Rounds of Substitution in an Antibody Fv against a Sigma Factor

The target is a Sigma-70 family RNA polymerase sigma factor from Sphingobacteriaceae, possibly one domain of it. Every structure and every effect on binding described here is computed from models; none has been tested at the bench.

Target sequence: MSERTKEELLFKKHYKSLCHFAWGMTSDMLAAEDVVSDAFLVYFNQKDRISEDETAIKNFLYSTVRFSCYNLARQRKIVNRYWEKNGYLDRYDSEIENNIIRSEVLAEILSIVATLPNACQQVFRKGYLEGLSNAEIAEEMGIRVNTVKTQKQRGMQVLIQKLNPEFLALFIFFIKN

The starting binder is an antibody Fv with a heavy chain (HC) and a light chain (LC), each numbered sequentially from its first residue.

Starting design: VH: QVQLVQSGGGLVKPGGSLRLSCAASGFTFSKYGMSWIRQAPGKGLEWVSDIRSSGDKTEYADFVKGRLTISRDNVKNSMYLHMNSLRVEDTAVYYCARLDLFFEVWGQGTLVTVSA VL: EIVMTQSPGTLSLSPGETATLSCRASQMDYDIALAWYQQRRGQAPRLLIYGTFIRSTDTPDRFRGSGSGTDFILTISRLEPEDFAVYYCQYPWKNILTFGQGTKLEIK

The predicted pose of the binder on its target:
Amino acid sequence: MSERTKEELLFKKHYKSLCHFAWGMTSDMLAAEDVVSDAFLVYFNQKDRISEDETAIKNFLYSTVRFSCYNLARQRKIVNRYWEKNGYLDRYDSEIENNIIRSEVLAEILSIVATLPNACQQVFRKGYLEGLSNAEIAEEMGIRVNTVKTQKQRGMQVLIQKLNPEFLALFIFFIKN
Amino acid sequence: QVQLVQSGGGLVKPGGSLRLSCAASGFTFSKYGMSWIRQAPGKGLEWVSDIRSSGDKTEYADFVKGRLTISRDNVKNSMYLHMNSLRVEDTAVYYCARLDLFFEVWGQGTLVTVSA
Amino acid sequence: EIVMTQSPGTLSLSPGETATLSCRASQMDYDIALAWYQQRRGQAPRLLIYGTFIRSTDTPDRFRGSGSGTDFILTISRLEPEDFAVYYCQYPWKNILTFGQGTKLEIK
Repeated sequence: MSERTKEELLFKKHYKSLCHFAWGMTSDMLAAEDVVSDAFLVYFNQKDRISEDETAIKNFLYSTVRFSCYNLARQRKIVNRYWEKNGYLDRYDSEIENNIIRSEVLAEILSIVATLPNACQQVFRKGYLEGLSNAEIAEEMGIRVNTVKTQKQRGMQVLIQKLNPEFLALFIFFIKN
Repeated sequence: QVQLVQSGGGLVKPGGSLRLSCAASGFTFSKYGMSWIRQAPGKGLEWVSDIRSSGDKTEYADFVKGRLTISRDNVKNSMYLHMNSLRVEDTAVYYCARLDLFFEVWGQGTLVTVSA
Repeated sequence: EIVMTQSPGTLSLSPGETATLSCRASQMDYDIALAWYQQRRGQAPRLLIYGTFIRSTDTPDRFRGSGSGTDFILTISRLEPEDFAVYYCQYPWKNILTFGQGTKLEIK
């Protein structure tokens, strides 16, 4: 396998999860994509000077994106569920690792959910990215709360069939806590 | 324990040659680029050269211009700086450092003195 | 070609005060790739901050990197005696790596 093919696989593996990680911090997907793109531009233009260790590359990308989002959120005074929970202070390494895992799990989930009707996709996005309750989702979409619950159940059934069992277990753990 | 241990400095006359050595331990040497950074007495840090992890690509600061050559031996976990046609202004402490876009691991430094 | 300019050249302060060290790039592709190093007398340099903002493993939380575009700041709160040293910024530009000329932080 060529070195370019390895790098393309690494980019494809992490780009979506980095964007979802940044999205939780920015509430602005265009800003999230800009922050992630800047981190990858450093990687591509300086890769001859960056470790070939995949764990080191992953840690660099997530740390860079996290701190870029932190500074952006402070400058713009972004108010969202991430900053309400965590504040604008640097959090400990154990919390960042958990947020990375959640972002990776969520990116895989949304990739699978993208094959479903738009209503189901919106329910997942509003619940897991935007942090809305079932009642809030129902209000925004103009549907009943039971419909929101049914859409979540249908999406979960598809995830049970298609999602990596380790990611499914982690997802179930995250939604209960 | 991650470390870089340097050797090979000393006193040499203008026009002379030296080889600096940097031995790595405590990490997978072949996965990292390496660099030389120098510091003249009482002066700041100055990047000299770097070499990619496989050794197949090198970069040099403009002032080097063919006088200094970086190389590495991934079997011996060592990096070298071959210095030729040395000038008095090359007098400095030379540091090796592990390159991962940044320099987190440094050698202890080796003094090179070029004097008539 | 890129020049990294640090200011001030020398900063004289007392323990307990806050130091603000500036680094300006003449041009910049990525404002997230700046690093800060500390060099105490007679020692090799030590990485403090990488990725413009990220503290290295052993860097105390009183050290903070900030900045964007071409203007960058290292802030050192509650100065300790061991913080009186020379500080360098560093940036990778295309195929070269460039250090600033340094800021000496000395005890008043």

In its model, the HC sits over the target's loop from Asp48 to Asp53. HC Asp50 pairs with the target's Arg49, HC Arg52 and Lys57 pair with its Asp48, and HC Leu101 rests among its Gln46, Ile50 and Phe60. The LC leans on the target's helices, where LC Phe53 and Ile54 meet Phe67. This is the first template, and each round is judged against the template of the moment.

Round 1. Problem: How does the variant with HC Leu99Ile (third HC loop) and LC Tyr30Thr (first LC loop) compare with the template in predicted affinity for the target?
Solution: It falls far short, and the template stays. In the template, HC Leu99 covers the target's Arg49 and LC Tyr30 lies against its Val42 and Asn45. The variant has no reliable modelled placement, so its own contacts cannot be read. Threonine lacks tyrosine's ring, which may cost contact, but the pair cannot be separated.

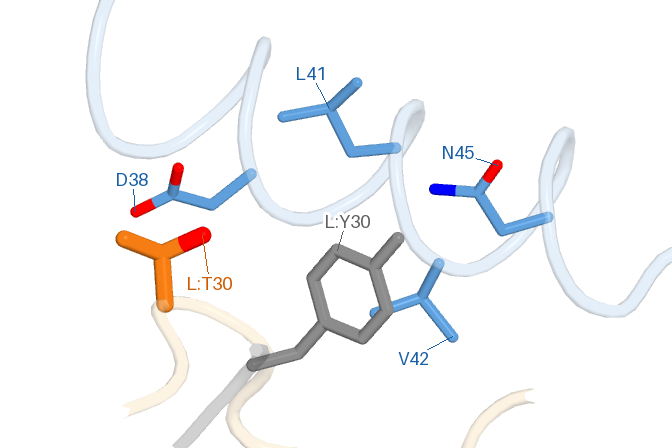
LC Tyr30Thr laid onto the earlier pose, with the old side chain gray, the new one orange and the target's Asp38, Leu41, Val42 and Asn45 blue. In every panel, a dashed line is a polar contact in that particular model; the text goes by what most predictions agree on, which may be fewer bonds.

Round 2. Problem: Do HC Leu99Thr and HC Leu101Pro, both in the third HC loop, push the predicted affinity up or down?
Solution: Down, by a large margin; the template is kept. HC Leu101 starts out against the target's Gln46, Ile50 and Phe60 and shares a backbone-to-backbone hydrogen bond with Arg49, which HC Leu99 also touches. The model cannot place the variant with confidence. Both newcomers are smaller than leucine, so a likely cause is lost nonpolar surface.

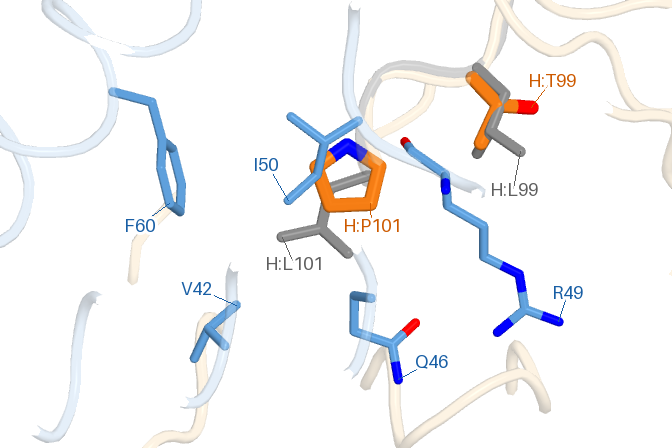
HC Leu101Pro and HC Leu99Thr laid onto the earlier pose, beside the target's Val42, Gln46, Arg49, Ile50 and Phe60.

Round 3. Problem: If HC Asp50Thr (second HC loop) and LC Asn95Phe (third LC loop) were built together, would the variant beat the template at binding the target?
Solution: Probably not; it is predicted to fall far short, and the template remains. Both original residues address the target's Arg49, HC Asp50 through a salt bridge and LC Asn95 through a hydrogen bond from its backbone. No trustworthy pose emerges for the variant. Threonine carries no charge, so it cannot keep the salt bridge, which may be part of the loss.

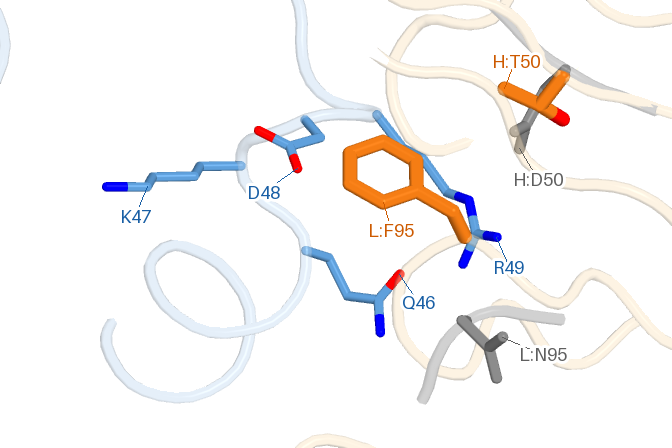
LC Asn95Phe and HC Asp50Thr laid onto the earlier pose, near the target's Gln46, Lys47, Asp48 and Arg49.

Round 4. Problem: How does the variant with HC Arg52Lys (second HC loop) and LC Tyr30His (first LC loop) measure up to the template in predicted affinity?
Solution: It ranks far below, so the template does not change. HC Arg52 forms a salt bridge with the target's Asp48, while LC Tyr30 touches Val42 and Asn45. The variant's placement is too uncertain to show what replaces these. Lysine keeps the positive charge and histidine keeps a ring, so the known contacts do not explain so large a drop.

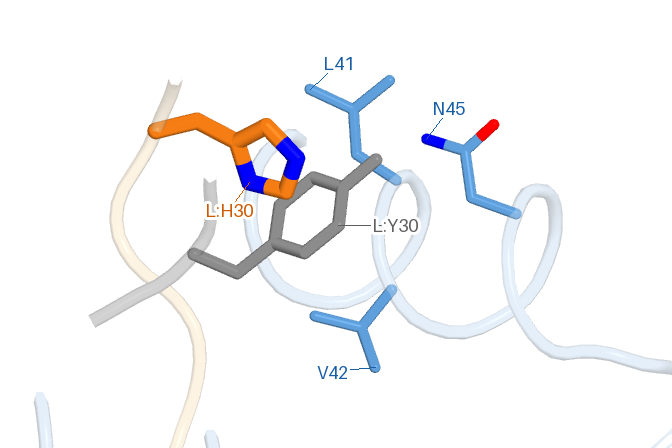
LC Tyr30His laid onto the earlier pose, with the target's Leu41, Val42 and Asn45.

Round 5. Problem: Do HC Asp100Arg (third HC loop) and LC Leu97Phe (third LC loop) move the predicted affinity up or down?
Solution: Down, and steeply; the template holds. The side chain of HC Asp100 hydrogen-bonds to the backbone of the target's Ser51, and LC Leu97 rests on Arg49. Again the variant cannot be placed dependably. Arginine is much longer than aspartate and may not fit the same spot, though LC Leu97Phe could share the blame.

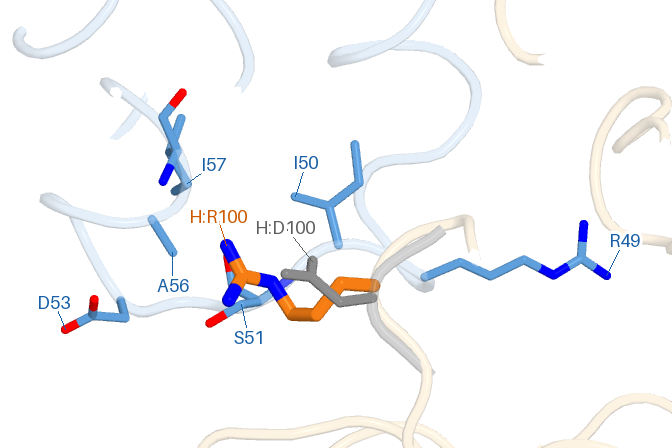
HC Asp100Arg laid onto the earlier pose, facing the target's Arg49, Ile50, Ser51, Asp53, Ala56 and Ile57.

Round 6. Problem: Suppose HC Ser53Thr (second HC loop) and HC Leu101Asn (third HC loop) are made together. Does the variant bind the target better than the template?
Solution: Most likely not; the prediction is far worse, and the template stands. HC Ser53 hydrogen-bonds to the target's Glu52, and HC Leu101 fills the space by Gln46, Ile50 and Phe60. The variant's modelled position is not dependable. Threonine retains serine's hydroxyl, so the likelier culprit is polar asparagine on a largely nonpolar patch.

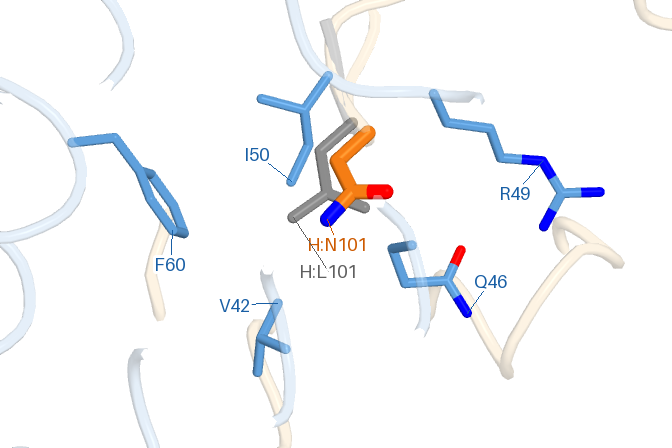
HC Leu101Asn laid onto the earlier pose, among the target's Val42, Gln46, Arg49, Ile50 and Phe60.

Round 7. Problem: How does the variant with HC Gly33Pro (first HC loop) and LC Ile54Asp (second LC loop) compare with the template in predicted affinity?
Solution: It outperforms the template and becomes the new one. HC Gly33 has no steady contact, whereas HC Pro33 rests on the target's Arg49 and Ile50. LC Ile54 sits on Ser63 and Phe67; LC Asp54 instead forms a salt bridge with Arg66. The pose shifts as well, bringing LC Asp31 and Ala33 onto Phe67. Opposite charges at Arg66 plausibly help, but the two substitutions are not tested apart.

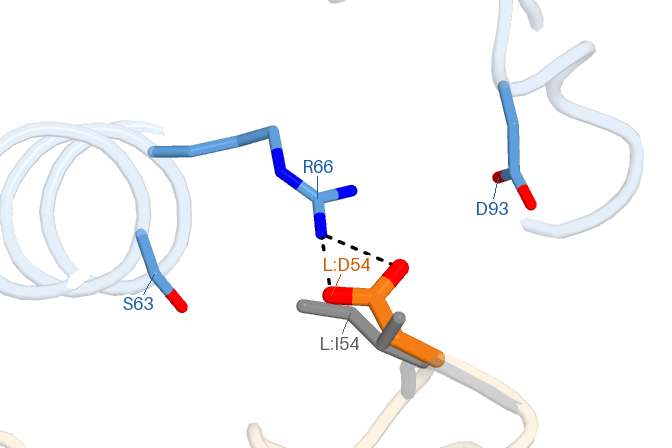
LC Ile54Asp, with the old binder laid onto the new pose, near the target's Ser63, Arg66 and Asp93.

Round 8. Problem: Do HC Asp100Asn (third HC loop) and LC Asn95Ser (third LC loop) send the predicted affinity up or down?
Solution: Up, and the variant is carried forward as the template. HC Asn100 keeps the side-chain hydrogen bond to the backbone of the target's Ser51, though it no longer packs against that residue. LC Asn95 has no steady contact in this template, while the backbone of LC Ser95 hydrogen-bonds to Arg49. Asparagine is close to aspartate in size but uncharged, which may suit a loop holding the acidic Glu52 and Asp53. Either substitution could be responsible.

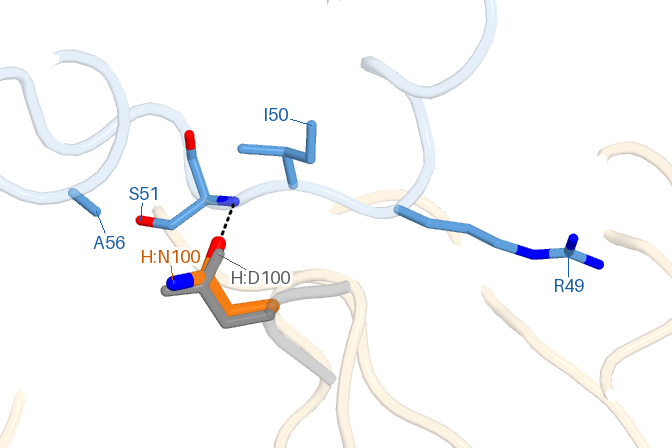
HC Asp100Asn beside the target's Arg49, Ile50, Ser51 and Ala56.

Round 9. Problem: Were HC Leu101Phe (third HC loop) and LC Asp54Glu (second LC loop) built together, would the variant beat the template at binding the target?
Solution: Most likely, yes; it is predicted to be better and is the new template. HC Phe101 keeps Gln46, Phe60 and the backbone hydrogen bond with the target's Arg49, and adds contact with Ile50. LC Glu54 keeps the salt bridge with Arg66 and also packs on it. Both new side chains are larger, which probably explains the added contact, but their shares of the gain are unknown.

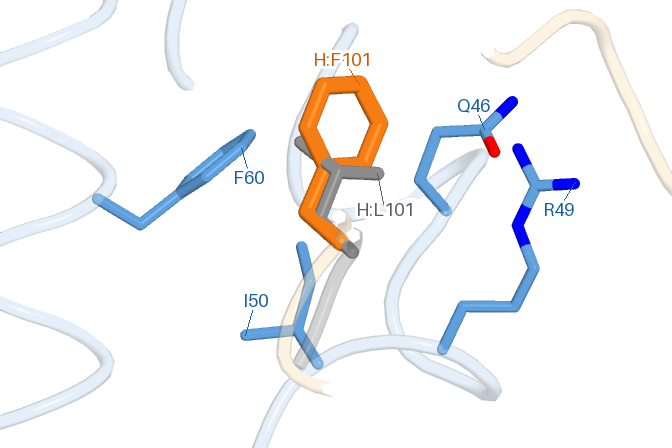
HC Leu101Phe among the target's Gln46, Arg49, Ile50 and Phe60.

Round 10. Problem: How does the variant with HC Leu99Gly (third HC loop) and LC Tyr30Asn (first LC loop) compare with the template in predicted affinity?
Solution: It falls far short, and the template is retained. HC Leu99 covers the target's Arg49; HC Gly99 has no steady contact. LC Tyr30 is idle in this template, while LC Asn30 reaches Ile100 and Ile101 in a different pose. Glycine has no side chain to cover Arg49, a plausible reason for the loss, and the new LC contacts do not make up for it.

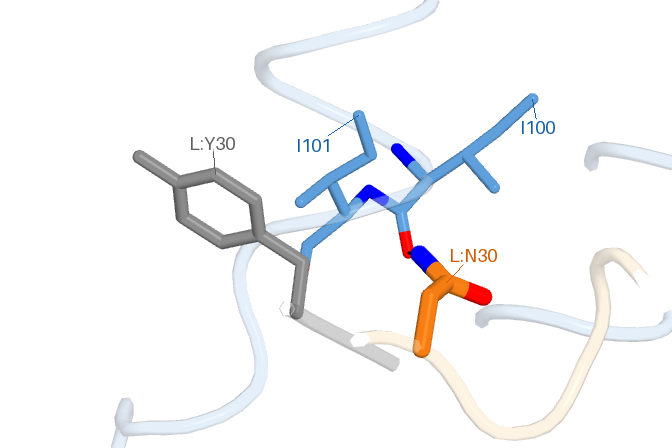
LC Tyr30Asn, with the old binder laid onto the new pose, near the target's Ile100 and Ile101.

Round 11. Problem: Do HC Tyr32Gly (first HC loop) and HC Asp50Gln (second HC loop) push the predicted affinity up or down?
Solution: Down, by a wide margin; the template is unchanged. HC Tyr32 lies against the target's Ser51 and Asp53, and HC Gly32 keeps only a trace of contact with Ser51. HC Asp50 has just a slight touch on Arg49, where HC Gln50 packs more fully. The likelier cause is therefore the missing tyrosine ring, though the pair is not separated.

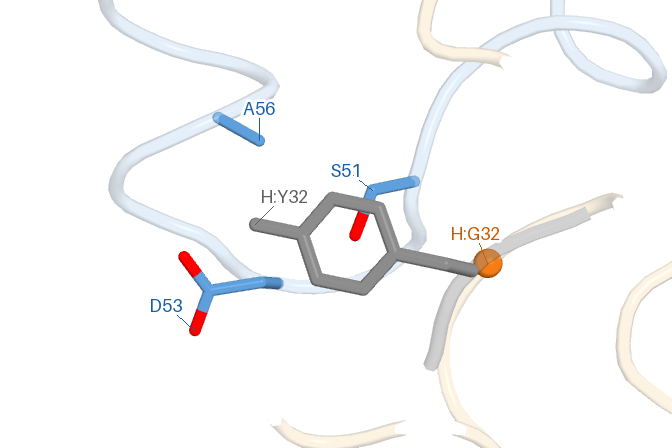
HC Tyr32Gly near the target's Ser51, Asp53 and Ala56.

Round 12. Problem: Would a variant with HC Leu99Trp (third HC loop) and LC Glu54Trp (second LC loop) bind the target better than the template?
Solution: Probably not; it is predicted to be far worse, and the template stays in place. HC Leu99 rests on the target's Arg49, and LC Glu54 holds Arg66 through a salt bridge. The variant lacks a pose firm enough to interpret. Tryptophan has no negative charge to pair with Arg66, which may contribute, as may its bulk at HC position 99.

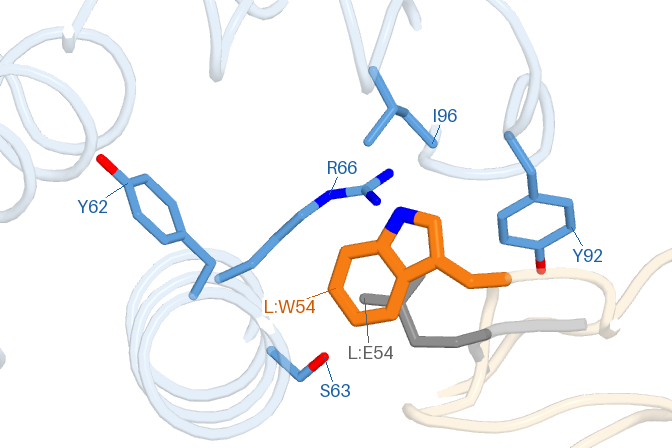
LC Glu54Trp near the target's Tyr62, Ser63, Arg66, Tyr92 and Ile96.

Round 13. Problem: How does the variant with HC Arg52Ser (second HC loop) and HC Leu99Asp (third HC loop) compare with the template in predicted affinity?
Solution: It falls short, though less drastically than a collapse, and the template stays. HC Asp99 still packs on the target's Arg49 and gains a salt bridge with it. HC Ser52, however, hardly meets Asp48, where HC Arg52 has both packing and a salt bridge. HC Phe101 also loses Ile50. Short, uncharged serine cannot replace arginine's charge pairing, and the new salt bridge apparently does not compensate.

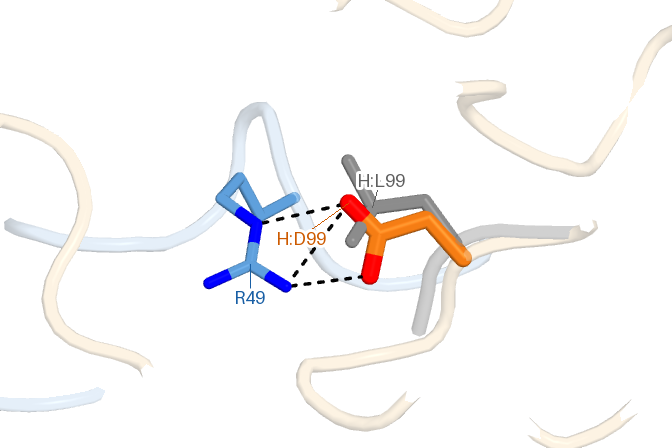
HC Leu99Asp at the target's Arg49.

Round 14. Problem: Do HC Arg52Glu and LC Arg55Lys, each in the second loop of its chain, move the predicted affinity up or down?
Solution: Down, clearly but not hugely, and the template is kept. HC Glu52 still packs on the target's Asp48 but loses the salt bridge, and HC Ser53 loses its hydrogen bond to Glu52. LC Lys55 rests on Tyr92 just as LC Arg55 does. The probable reason is that glutamate sets a negative charge against the negative Asp48.

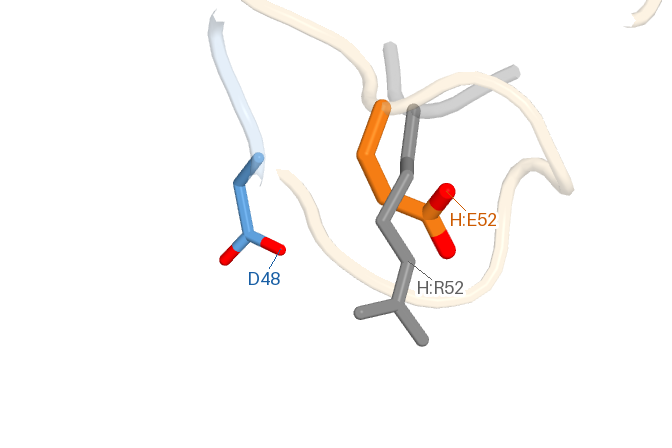
HC Arg52Glu at the target's Asp48.

The template from round 9 is thus the overall best, predicted to be far better than the starting design, with moderate confidence in its interface. It carries HC Gly33Pro, Asp100Asn and Leu101Phe, and LC Ile54Glu and Asn95Ser.

Final design: VH: QVQLVQSGGGLVKPGGSLRLSCAASGFTFSKYPMSWIRQAPGKGLEWVSDIRSSGDKTEYADFVKGRLTISRDNVKNSMYLHMNSLRVEDTAVYYCARLNFFFEVWGQGTLVTVSA VL: EIVMTQSPGTLSLSPGETATLSCRASQMDYDIALAWYQQRRGQAPRLLIYGTFERSTDTPDRFRGSGSGTDFILTISRLEPEDFAVYYCQYPWKSILTFGQGTKLEIK

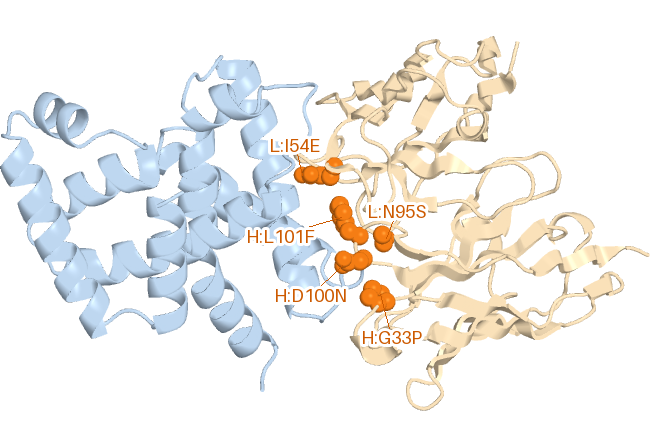
The whole final complex, target pale blue and binder pale orange, with the side chains that differ from the start as orange spheres.

What does this target want from a binder? The predictions favor an HC that grips the loop from Asp48 to Asp53. HC position 101 wants a large nonpolar side chain, ideally phenylalanine, against the target's Gln46, Ile50 and Phe60; proline and asparagine appear in failing pairs. HC position 99 favors leucine over Arg49, since all five replacements lose, though always with a partner. HC position 52 favors arginine facing Asp48: serine and glutamate give up the salt bridge, and even lysine sits in a losing pair. HC position 100 does well with a compact side chain that hydrogen-bonds to the backbone of Ser51, and HC Tyr32 seems worth keeping. On the LC, position 54 favors an acid, with glutamate the best seen, to pair with Arg66, while Phe53 and Asp31 support the contact with Phe67. The things to avoid are lost charge pairing at Asp48 or Arg66 and shrunken side chains at HC positions 32, 99 and 101. Because substitutions always come in pairs, these remain leanings of the models rather than proven rules.